Student: The target is a DUF4926 domain-containing protein from Cyanophyceae: MNETIKLLDVVALTEDLPEVNLYRGQVGTIVEILAGGKAFEVEFCDPSGRTYESLGLQPEQFIVLYFAPVSRAYSSFQVNEPR

The starting binder is an antibody Fv: VH: QVQLVQSGAEVKKPGASVKVSCKASGYSFDYGLMHWVRQAPGQGLEWMGETFVRNDVPTYNEKFKGKATMTRDTSTSTAYMELSSLRSEDTAVYYCTIIQFGPQRKSYWGQGTLVTVSS VL: DIVMTQTPLSLSVTPGQPASISCRSSQSVLSGNGYSSFEWYLQKPGQSPKLLIYKVSRRASGVPDRFSGSGSGTDFTLKISRVEAEDVGVYYCFQRTVDHSTFGQGTKLEIK

Modelled complex:
Amino acid sequence: MNETIKLLDVVALTEDLPEVNLYRGQVGTIVEILAGGKAFEVEFCDPSGRTYESLGLQPEQFIVLYFAPVSRAYSSFQVNEPR
Amino acid sequence: QVQLVQSGAEVKKPGASVKVSCKASGYSFDYGLMHWVRQAPGQGLEWMGETFVRNDVPTYNEKFKGKATMTRDTSTSTAYMELSSLRSEDTAVYYCTIIQFGPQRKSYWGQGTLVTVSS
Amino acid sequence: DIVMTQTPLSLSVTPGQPASISCRSSQSVLSGNGYSSFEWYLQKPGQSPKLLIYKVSRRASGVPDRFSGSGSGTDFTLKISRVEAEDVGVYYCFQRTVDHSTFGQGTKLEIK
């Protein structure tokens, strides 16, 4: 049980989901906790704040991001083919 | 085009088991949330449990732990709910439903399966 | 367990008039951020239920804008601004927490 995943956490996909046109590195927000904490609704918004997708995901399909303020272009997580 | 088609009505005796199926067509339910809900004759809706269909790990209403078993087969897009040790108070219509989150949420409901338990 | 209590249990409305249904939870269903997994469903006569409102106030796909939801904490309200004949049926509130989900007992809406 991972109690660090919570509502409004910002996350990034760690795998491609081509059947729903989402790819590794795309950023979303936790908006619901599902299945007793075993799954989460992740909402994906465009830069204007409009939701373009929302779906249920398992914790293994994303990583929680820690947002760095101002001038953070290269200080955040970097996700590459198996790294 | 999306449909949830449930198995047909069942008549059972007390102590028997029943397995209700729910087949999805026109929709992949790998990313949706499924609920099972029952409705006794003339009564309201009662939540039985939910499962995130991708990982097949259900969360049960405490009332139904040990009585209901929810499973699924993703290769056939079919979910199942089995009830054991049936009693007359289990007579109800049993619904499956899938919540598609999407940009705007939508629910899909099966037609319901009447299970009648009588001696 | 969280108990969801609806009032009234039965409502008779003249077509074109507004209707309001209340749902009260025995415990707060708000997240720490004021967010609630609170929904309204309608079961029309002889049909399966359908989702009307999710996340307290958002209309599900295909739901007319005469339906609106509001509330927070323990008190939630569904309003129909102008009741139409097709709105007859039983309305249920529904809450989802991490561990458990609960329907209210239902409110039957009839045309007077």

Where do they meet?

Tutor: Mostly along the target's strands. Numbering runs sequentially along each chain; H: and L: mark the antibody's heavy and light chains, and unprefixed residues are the target's. Leu34 and the Ser54 to Leu57 stretch offer nonpolar surface and exposed backbone to the heavy-chain loops, while acidic Glu32, Glu41 and Glu43 face basic antibody residues. All structures and binding effects here are predicted by computer, not measured experimentally.

Student: Taking the start as the template, what about H:Leu33Met/H:Phe101Leu/H:Gly102Ala?

Tutor: H:Leu33 touches Leu34, H:Phe101 lies against Leu34, Glu41 and Ser54 through Gly56, and H:Gly102 hydrogen-bonds to Ser54, backbone to backbone. Predicted affinity falls sharply. Methionine still reaches Leu34 and alanine touches Tyr52 through Ser54, but the backbone bond disappears and H:Leu101 holds no lasting contact. The CDR-H3 replacements are the likelier cause.

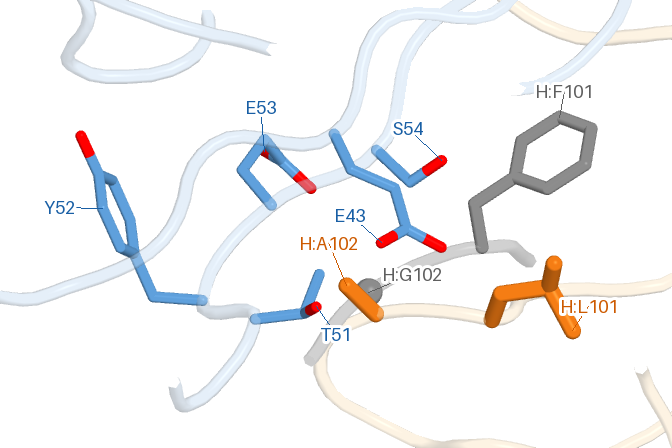
H:Phe101Leu/H:Gly102Ala near Tyr52 through Ser54, with the old binder overlaid on the new pose, old side chains gray, new ones orange and target residues blue. In every panel, a dashed line is a polar contact in that particular model; the text follows the consensus of the predictions, so the two can differ.

Student: What does H:Gly32Ser/H:Met34Ser do?

Tutor: Neither original residue has a stable contact with the target. The pair is predicted to boost binding and becomes the template. The serines make none either, so contacts don't explain the gain; an effect on CDR-H1's shape is possible.

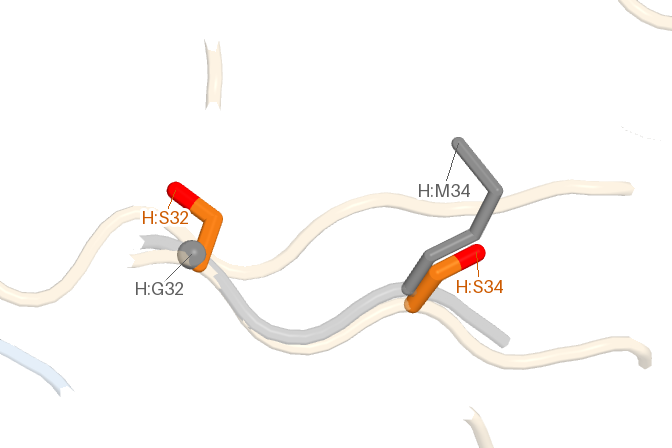
H:Gly32Ser/H:Met34Ser, with no target residue close enough to show.

Student: And H:Tyr31Asp/L:Ser31Gly/L:Ser37Gly?

Tutor: H:Tyr31 nestles among Leu17, Val20, Leu55 and Leu57, hydrogen-bonding to Glu19 and Gly56. L:Ser31 touches Leu7, and L:Ser37 hydrogen-bonds to Glu32. This mutant is predicted to be deleterious. Aspartate keeps only the Gly56 backbone bond, and the glycines contribute almost nothing. Lost packing and a negative charge near Glu19 may both count.

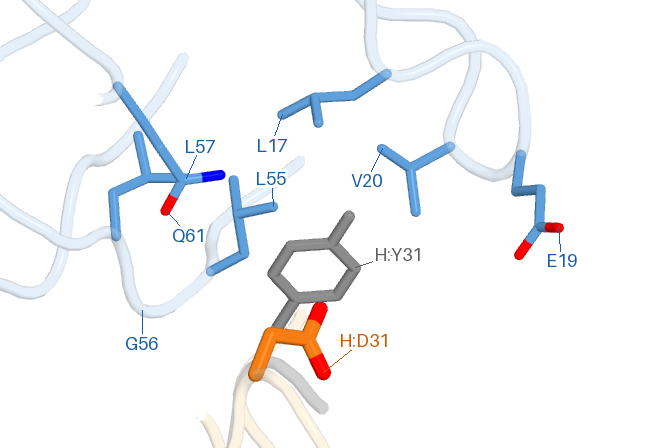
H:Tyr31Asp beside Leu17, Glu19, Val20 and Leu55 through Leu57.

Student: How does H:Phe101Tyr/H:Gly102Thr fare?

Tutor: These replace the ring spanning Leu34 and Gly56, and the glycine bonded to Ser54. The mutant is far less likely to bind, by the model. Tyrosine retains Leu34, Glu41 and Leu55, but threonine only grazes Ser54. H:Tyr31's backbone bond to Gly56 and H:Arg105's salt bridge to Glu32 also go. Added bulk at either position may push the loop off the strand.

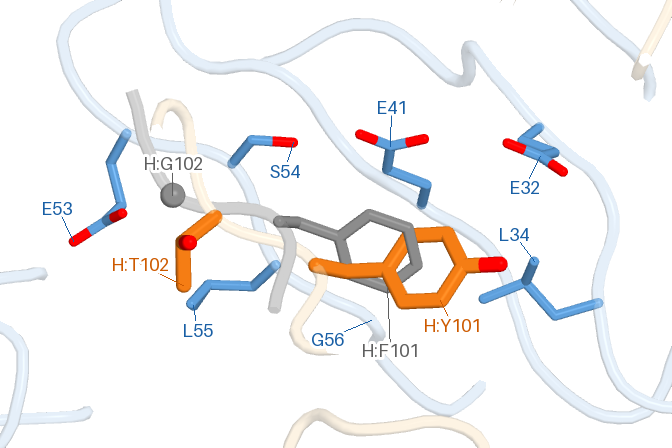
H:Phe101Tyr/H:Gly102Thr with Leu34, Glu41 and Glu53 through Gly56.

Student: What about L:Arg96Lys/L:Val98Leu?

Tutor: The arginine forms a salt bridge with Glu32, and the valine rests on Ile33 and Gly36. The change is predicted to be neutral, so the template stays. Both new residues keep those partners, probably because charge and nonpolar character are conserved.

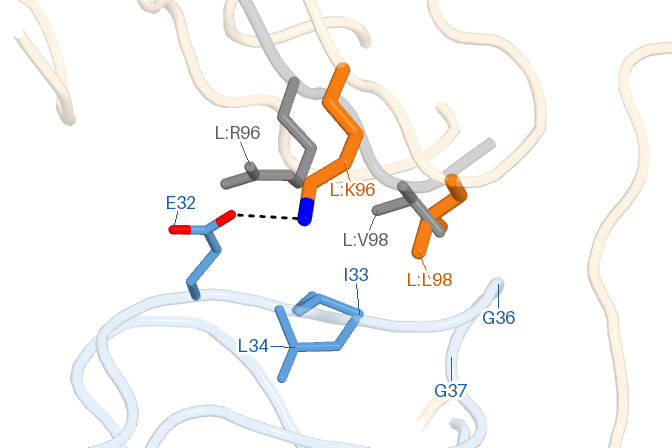
L:Arg96Lys/L:Val98Leu near Glu32, Ile33 and Gly36.

Student: And H:Arg54Lys/H:Phe101Asn/L:Arg96Gln?

Tutor: H:Arg54 brushes Gln58 and Gln61, H:Phe101 covers Leu34 and the nearby strand, and L:Arg96 pairs with Glu32. This is predicted to diminish binding greatly. Lysine contacts Gln58 and asparagine hydrogen-bonds to Glu41, but the ring's packing against Leu34, Leu55 and Gly56 is gone. Glutamine cannot form the Glu32 salt bridge, and H:Arg105 loses its bridge to Glu41. The new polar contact apparently cannot repay these losses.

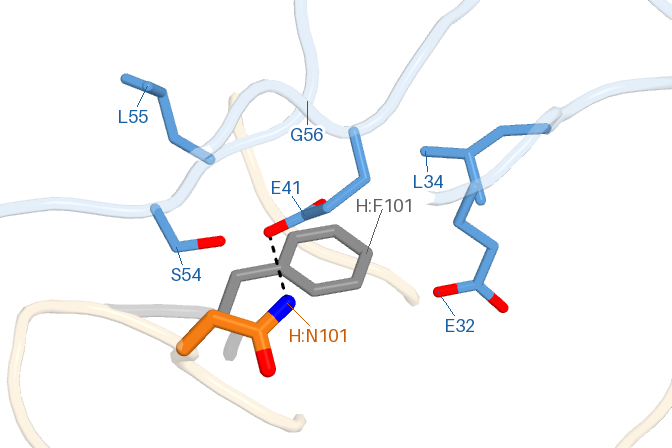
H:Phe101Asn among Leu34, Glu41 and Ser54 through Gly56.

Student: What happens with H:Tyr31His/H:Asp56Gly/L:Arg96Lys?

Tutor: The tyrosine occupies the patch around Glu19 and Leu55, the aspartate has no regular target partner, and the arginine bridges to Glu32. Predicted affinity rises, making this the template. Histidine keeps Glu19, Leu55 and the Gly56 bond, and adds another hydrogen bond to Gly56's backbone. Lysine holds Glu32, while H:Arg54 now bonds to Gln58. Better hydrogen bonding along the strand may help, though no replacement is tested alone.

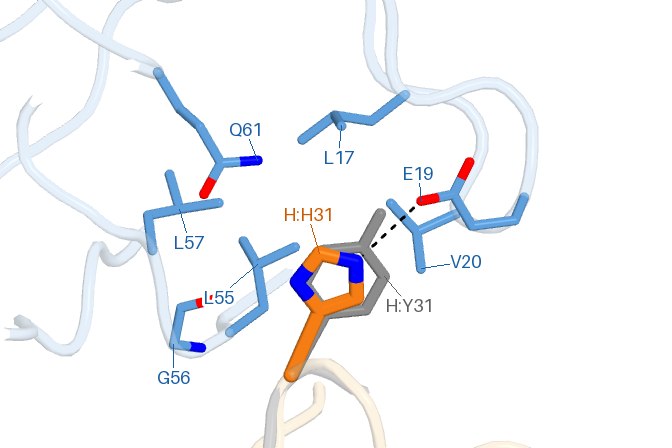
H:Tyr31His beside Glu19, Leu55 and Gly56.

Student: How about H:Gly102Tyr/L:Leu30Met/L:Arg58Thr?

Tutor: The glycine bonds to Ser54's backbone, the leucine lacks a steady contact, and the arginine pairs with Glu43. The combination is predicted to be very harmful. Tyrosine spreads over Thr51 through Ser54 and bonds to Tyr52's backbone, yet the Ser54 bond and Glu43 bridge vanish. As with alanine and threonine, a side chain here seems to disturb backbone pairing, however much it touches.

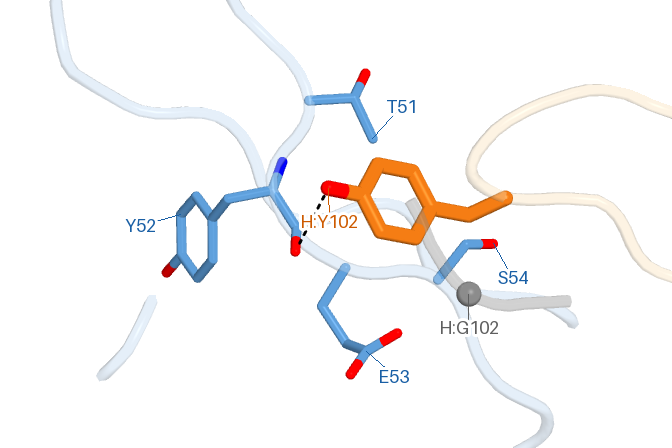
H:Gly102Tyr alongside Thr51 through Ser54.

Student: And H:Phe52Val/L:Leu30Met?

Tutor: H:Phe52 contacts Ala39 and Gly56 through Gln58, while L:Leu30 is off the interface. The mutant is less likely to bind, by the model. Valine reaches only Gln58, methionine gains nothing, and neighboring hydrogen bonds to Ala35, Gly56 and Gln58 are lost. Valine is probably too small to fill the ring's space.

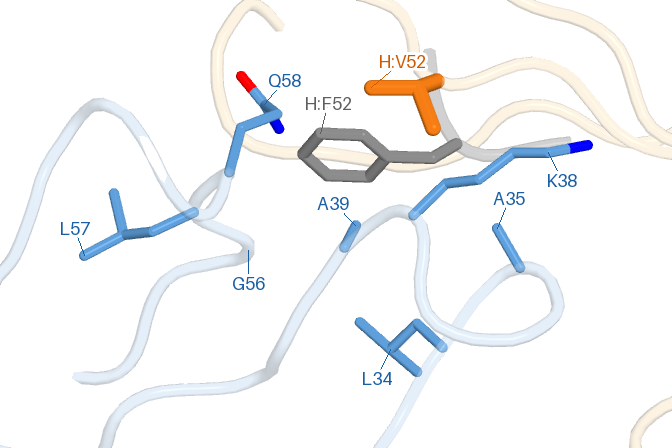
H:Phe52Val near Ala39 and Gly56 through Gln58.

Student: What does H:Leu33Arg/H:Asn55Lys/L:Asn33Asp do?

Tutor: H:Leu33 sits against Leu34, H:Asn55 skims Lys38 and Gln58, and L:Asn33 has no consistent partner. Predicted affinity falls steeply. The model cannot place this antibody reliably, so there are no new contacts to read. Arginine against nonpolar Leu34, or lysine near Lys38, could plausibly be responsible.

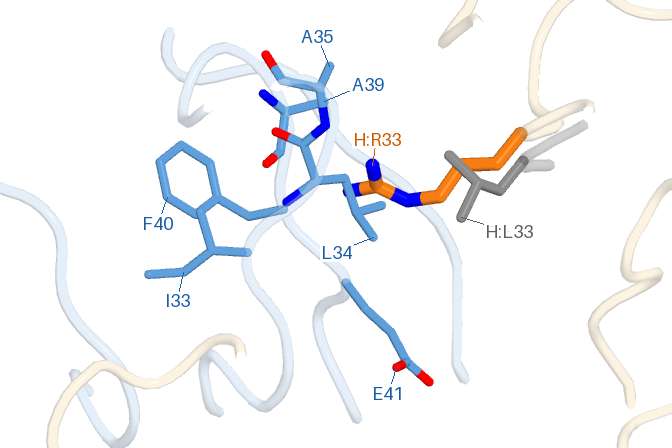
H:Leu33Arg near Leu34, Ala39 and Glu41, with the mutant overlaid on the template's pose.

Student: What about H:Leu33Val/H:Val53Leu/H:Arg54Gly?

Tutor: H:Leu33 touches Leu34, H:Val53 makes no lasting contact, and H:Arg54 hydrogen-bonds to Gln58. This is predicted to be beneficial and becomes the template. Valine keeps Leu34, while glycine nearly lets go of Gln58. H:Phe52 trades Gln58 for Leu34, and H:Asn55 bonds to Lys38's backbone. The smaller residues may let CDR-H2 settle differently, but the credit belongs to the set.

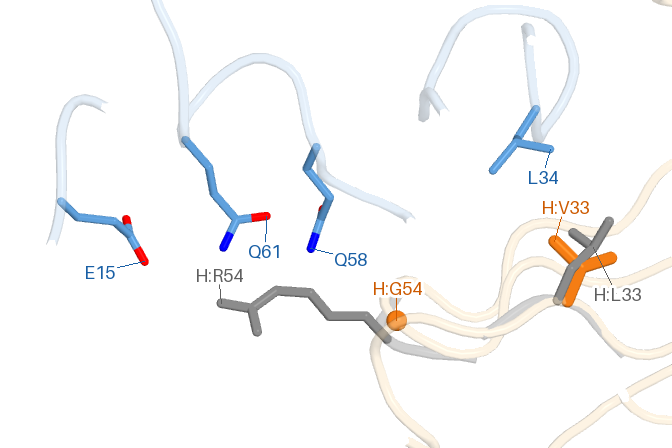
H:Leu33Val/H:Arg54Gly with Leu34, Gln58 and Gln61.

Student: And H:Gln100Glu/L:Tyr35Val/L:His100Ser?

Tutor: Only the tyrosine engages the target, at Leu7, Glu32 and Ile33. Predicted affinity is about unchanged, and the template stands. Valine touches Leu8 instead and the others stay clear, suggesting the ring is dispensable.

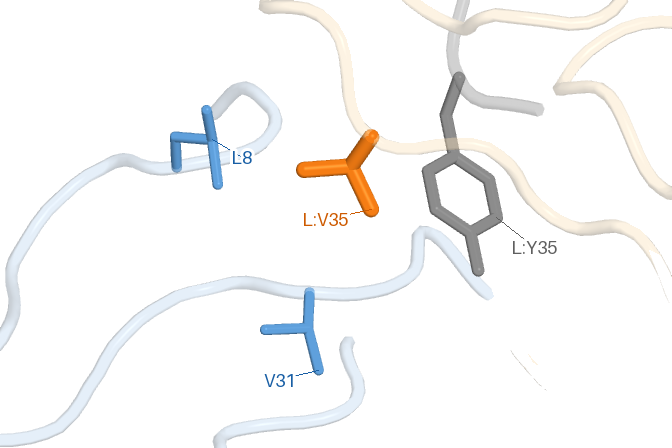
L:Tyr35Val near Leu8 and Val31, with the old binder overlaid on the new pose.

Student: How does H:Phe29Ser/H:Gln100Glu/H:Lys106Ser fare?

Tutor: None of the originals is in steady contact with the target. The replacements are predicted to be harmless, but aren't kept. The new residues also stay off the interface, which may be why the shift toward negative charge is tolerated.

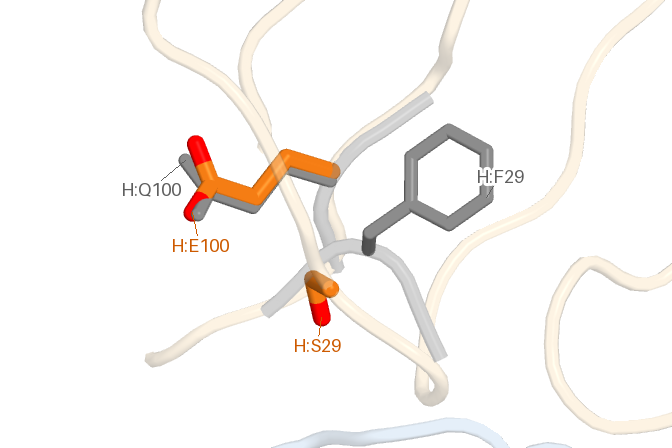
H:Phe29Ser/H:Gln100Glu, with no target residue near enough to draw.

Student: What happens with H:Gly54Leu/L:Tyr35Lys/L:Arg58Asn?

Tutor: The glycine grazes Gln58, the tyrosine meets Leu7, Glu32 and Ile33, and the arginine bridges to Glu43. This is predicted to diminish binding. Leucine gains contact with Gln58, but both light-chain positions disengage. Losing the nonpolar contact, the salt bridge or both probably outweighs that gain.

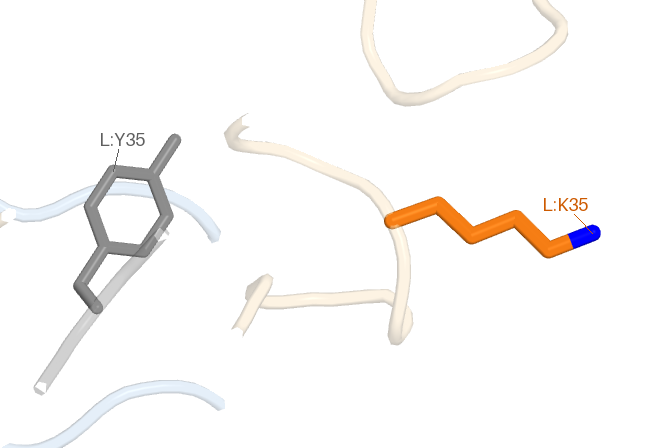
L:Tyr35Lys, with the old binder overlaid on the new pose and no target residue close enough to show.

Student: And H:Gln104Ile/L:Tyr35Val?

Tutor: The glutamine has no regular partner, and the tyrosine again touches Leu7, Glu32 and Ile33. The pair is predicted to be neutral, leaving the template in place. Isoleucine adds no contact, and valine again finds Leu8, which may compensate for the ring.

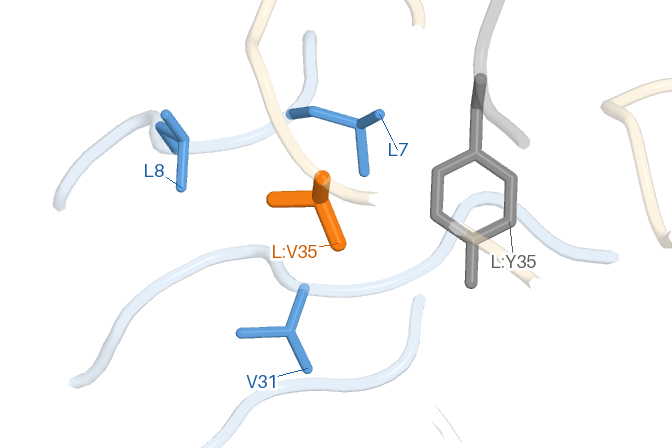
L:Tyr35Val near Leu7, Leu8 and Val31, with the old binder overlaid on the new pose.

Student: What about H:Val57Leu/H:Pro103His/H:Arg105Lys?

Tutor: The valine touches Ala35 and Lys38, the proline Tyr52 and Glu53, and the arginine bridges Glu32 and Glu41. The mutant is about as likely to bind, by the model, and isn't adopted. Leucine keeps Lys38, histidine moves to Thr51, and lysine bridges only Glu32. These positions appear to have some latitude.

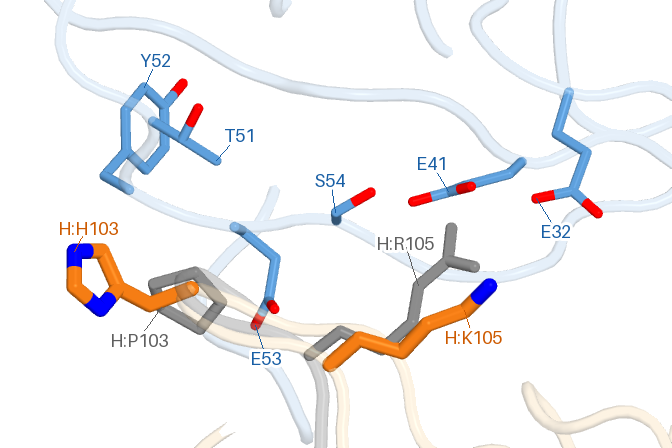
H:Pro103His/H:Arg105Lys with Glu32, Glu41 and Thr51 through Ser54.

Student: And H:Asp30Leu/L:Val29Leu/L:Tyr35Ile?

Tutor: Of these, just the tyrosine contacts the target, around Leu7, Glu32 and Ile33. Predicted affinity holds roughly level, so the template is unchanged. Isoleucine rests against Leu8 and Val31 while both leucines stay clear, again suggesting that various nonpolar residues serve at L:35.

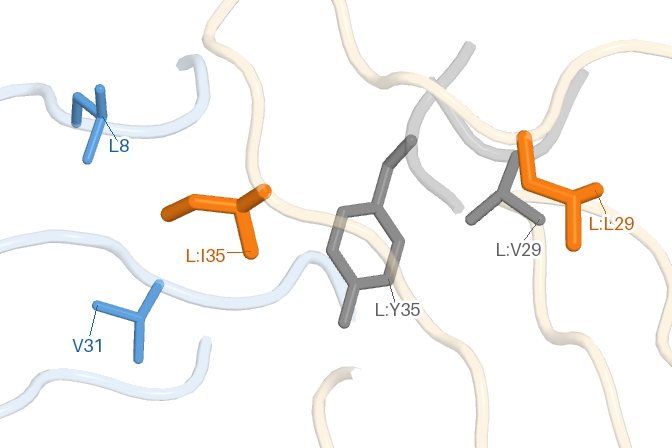
L:Val29Leu/L:Tyr35Ile with Leu8 and Val31, the old binder overlaid on the new pose.

Student: Which design comes out best overall?

Tutor: The one combining H:Gly32Ser/H:Met34Ser, H:Tyr31His/H:Asp56Gly/L:Arg96Lys and H:Leu33Val/H:Val53Leu/H:Arg54Gly. By the model, it is far more likely to bind than the start, and its interface is confidently predicted. Its sequence is: VH: QVQLVQSGAEVKKPGASVKVSCKASGYSFDHSVSHWVRQAPGQGLEWMGETFLGNGVPTYNEKFKGKATMTRDTSTSTAYMELSSLRSEDTAVYYCTIIQFGPQRKSYWGQGTLVTVSS VL: DIVMTQTPLSLSVTPGQPASISCRSSQSVLSGNGYSSFEWYLQKPGQSPKLLIYKVSRRASGVPDRFSGSGSGTDFTLKISRVEAEDVGVYYCFQKTVDHSTFGQGTKLEIK

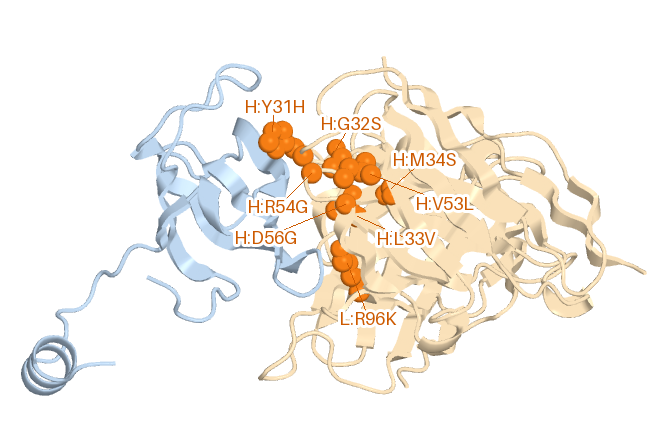
The whole final complex, with the target pale blue, the binder pale orange and side chains that differ from the start as orange spheres.

Student: So what does this target want from a binder?

Tutor: Since replacements come in groups, individual roles are inferences. The predictions favor backbone pairing with Ser54 and Gly56, supplied by glycine at H:102 and a residue with a hydrogen-bonding ring, such as histidine, at H:31. They favor nonpolar cover for Leu34, from phenylalanines at H:101 and H:52 and a modest aliphatic residue at H:33.

They also favor positive charges facing the glutamates: arginine or lysine at H:105 and L:96, L:Lys55 by Glu32 and Glu41, and L:Arg58 by Glu43. Nearby, L:35 accepts tyrosine, valine or isoleucine, and L:98 and H:57 accept valine or leucine.

The predictions argue against adding a side chain at H:102, replacing either phenylalanine, or removing the charge at L:58 or L:96, and against aspartate at H:31, arginine at H:33 or lysine at L:35, where the target offers largely nonpolar surface.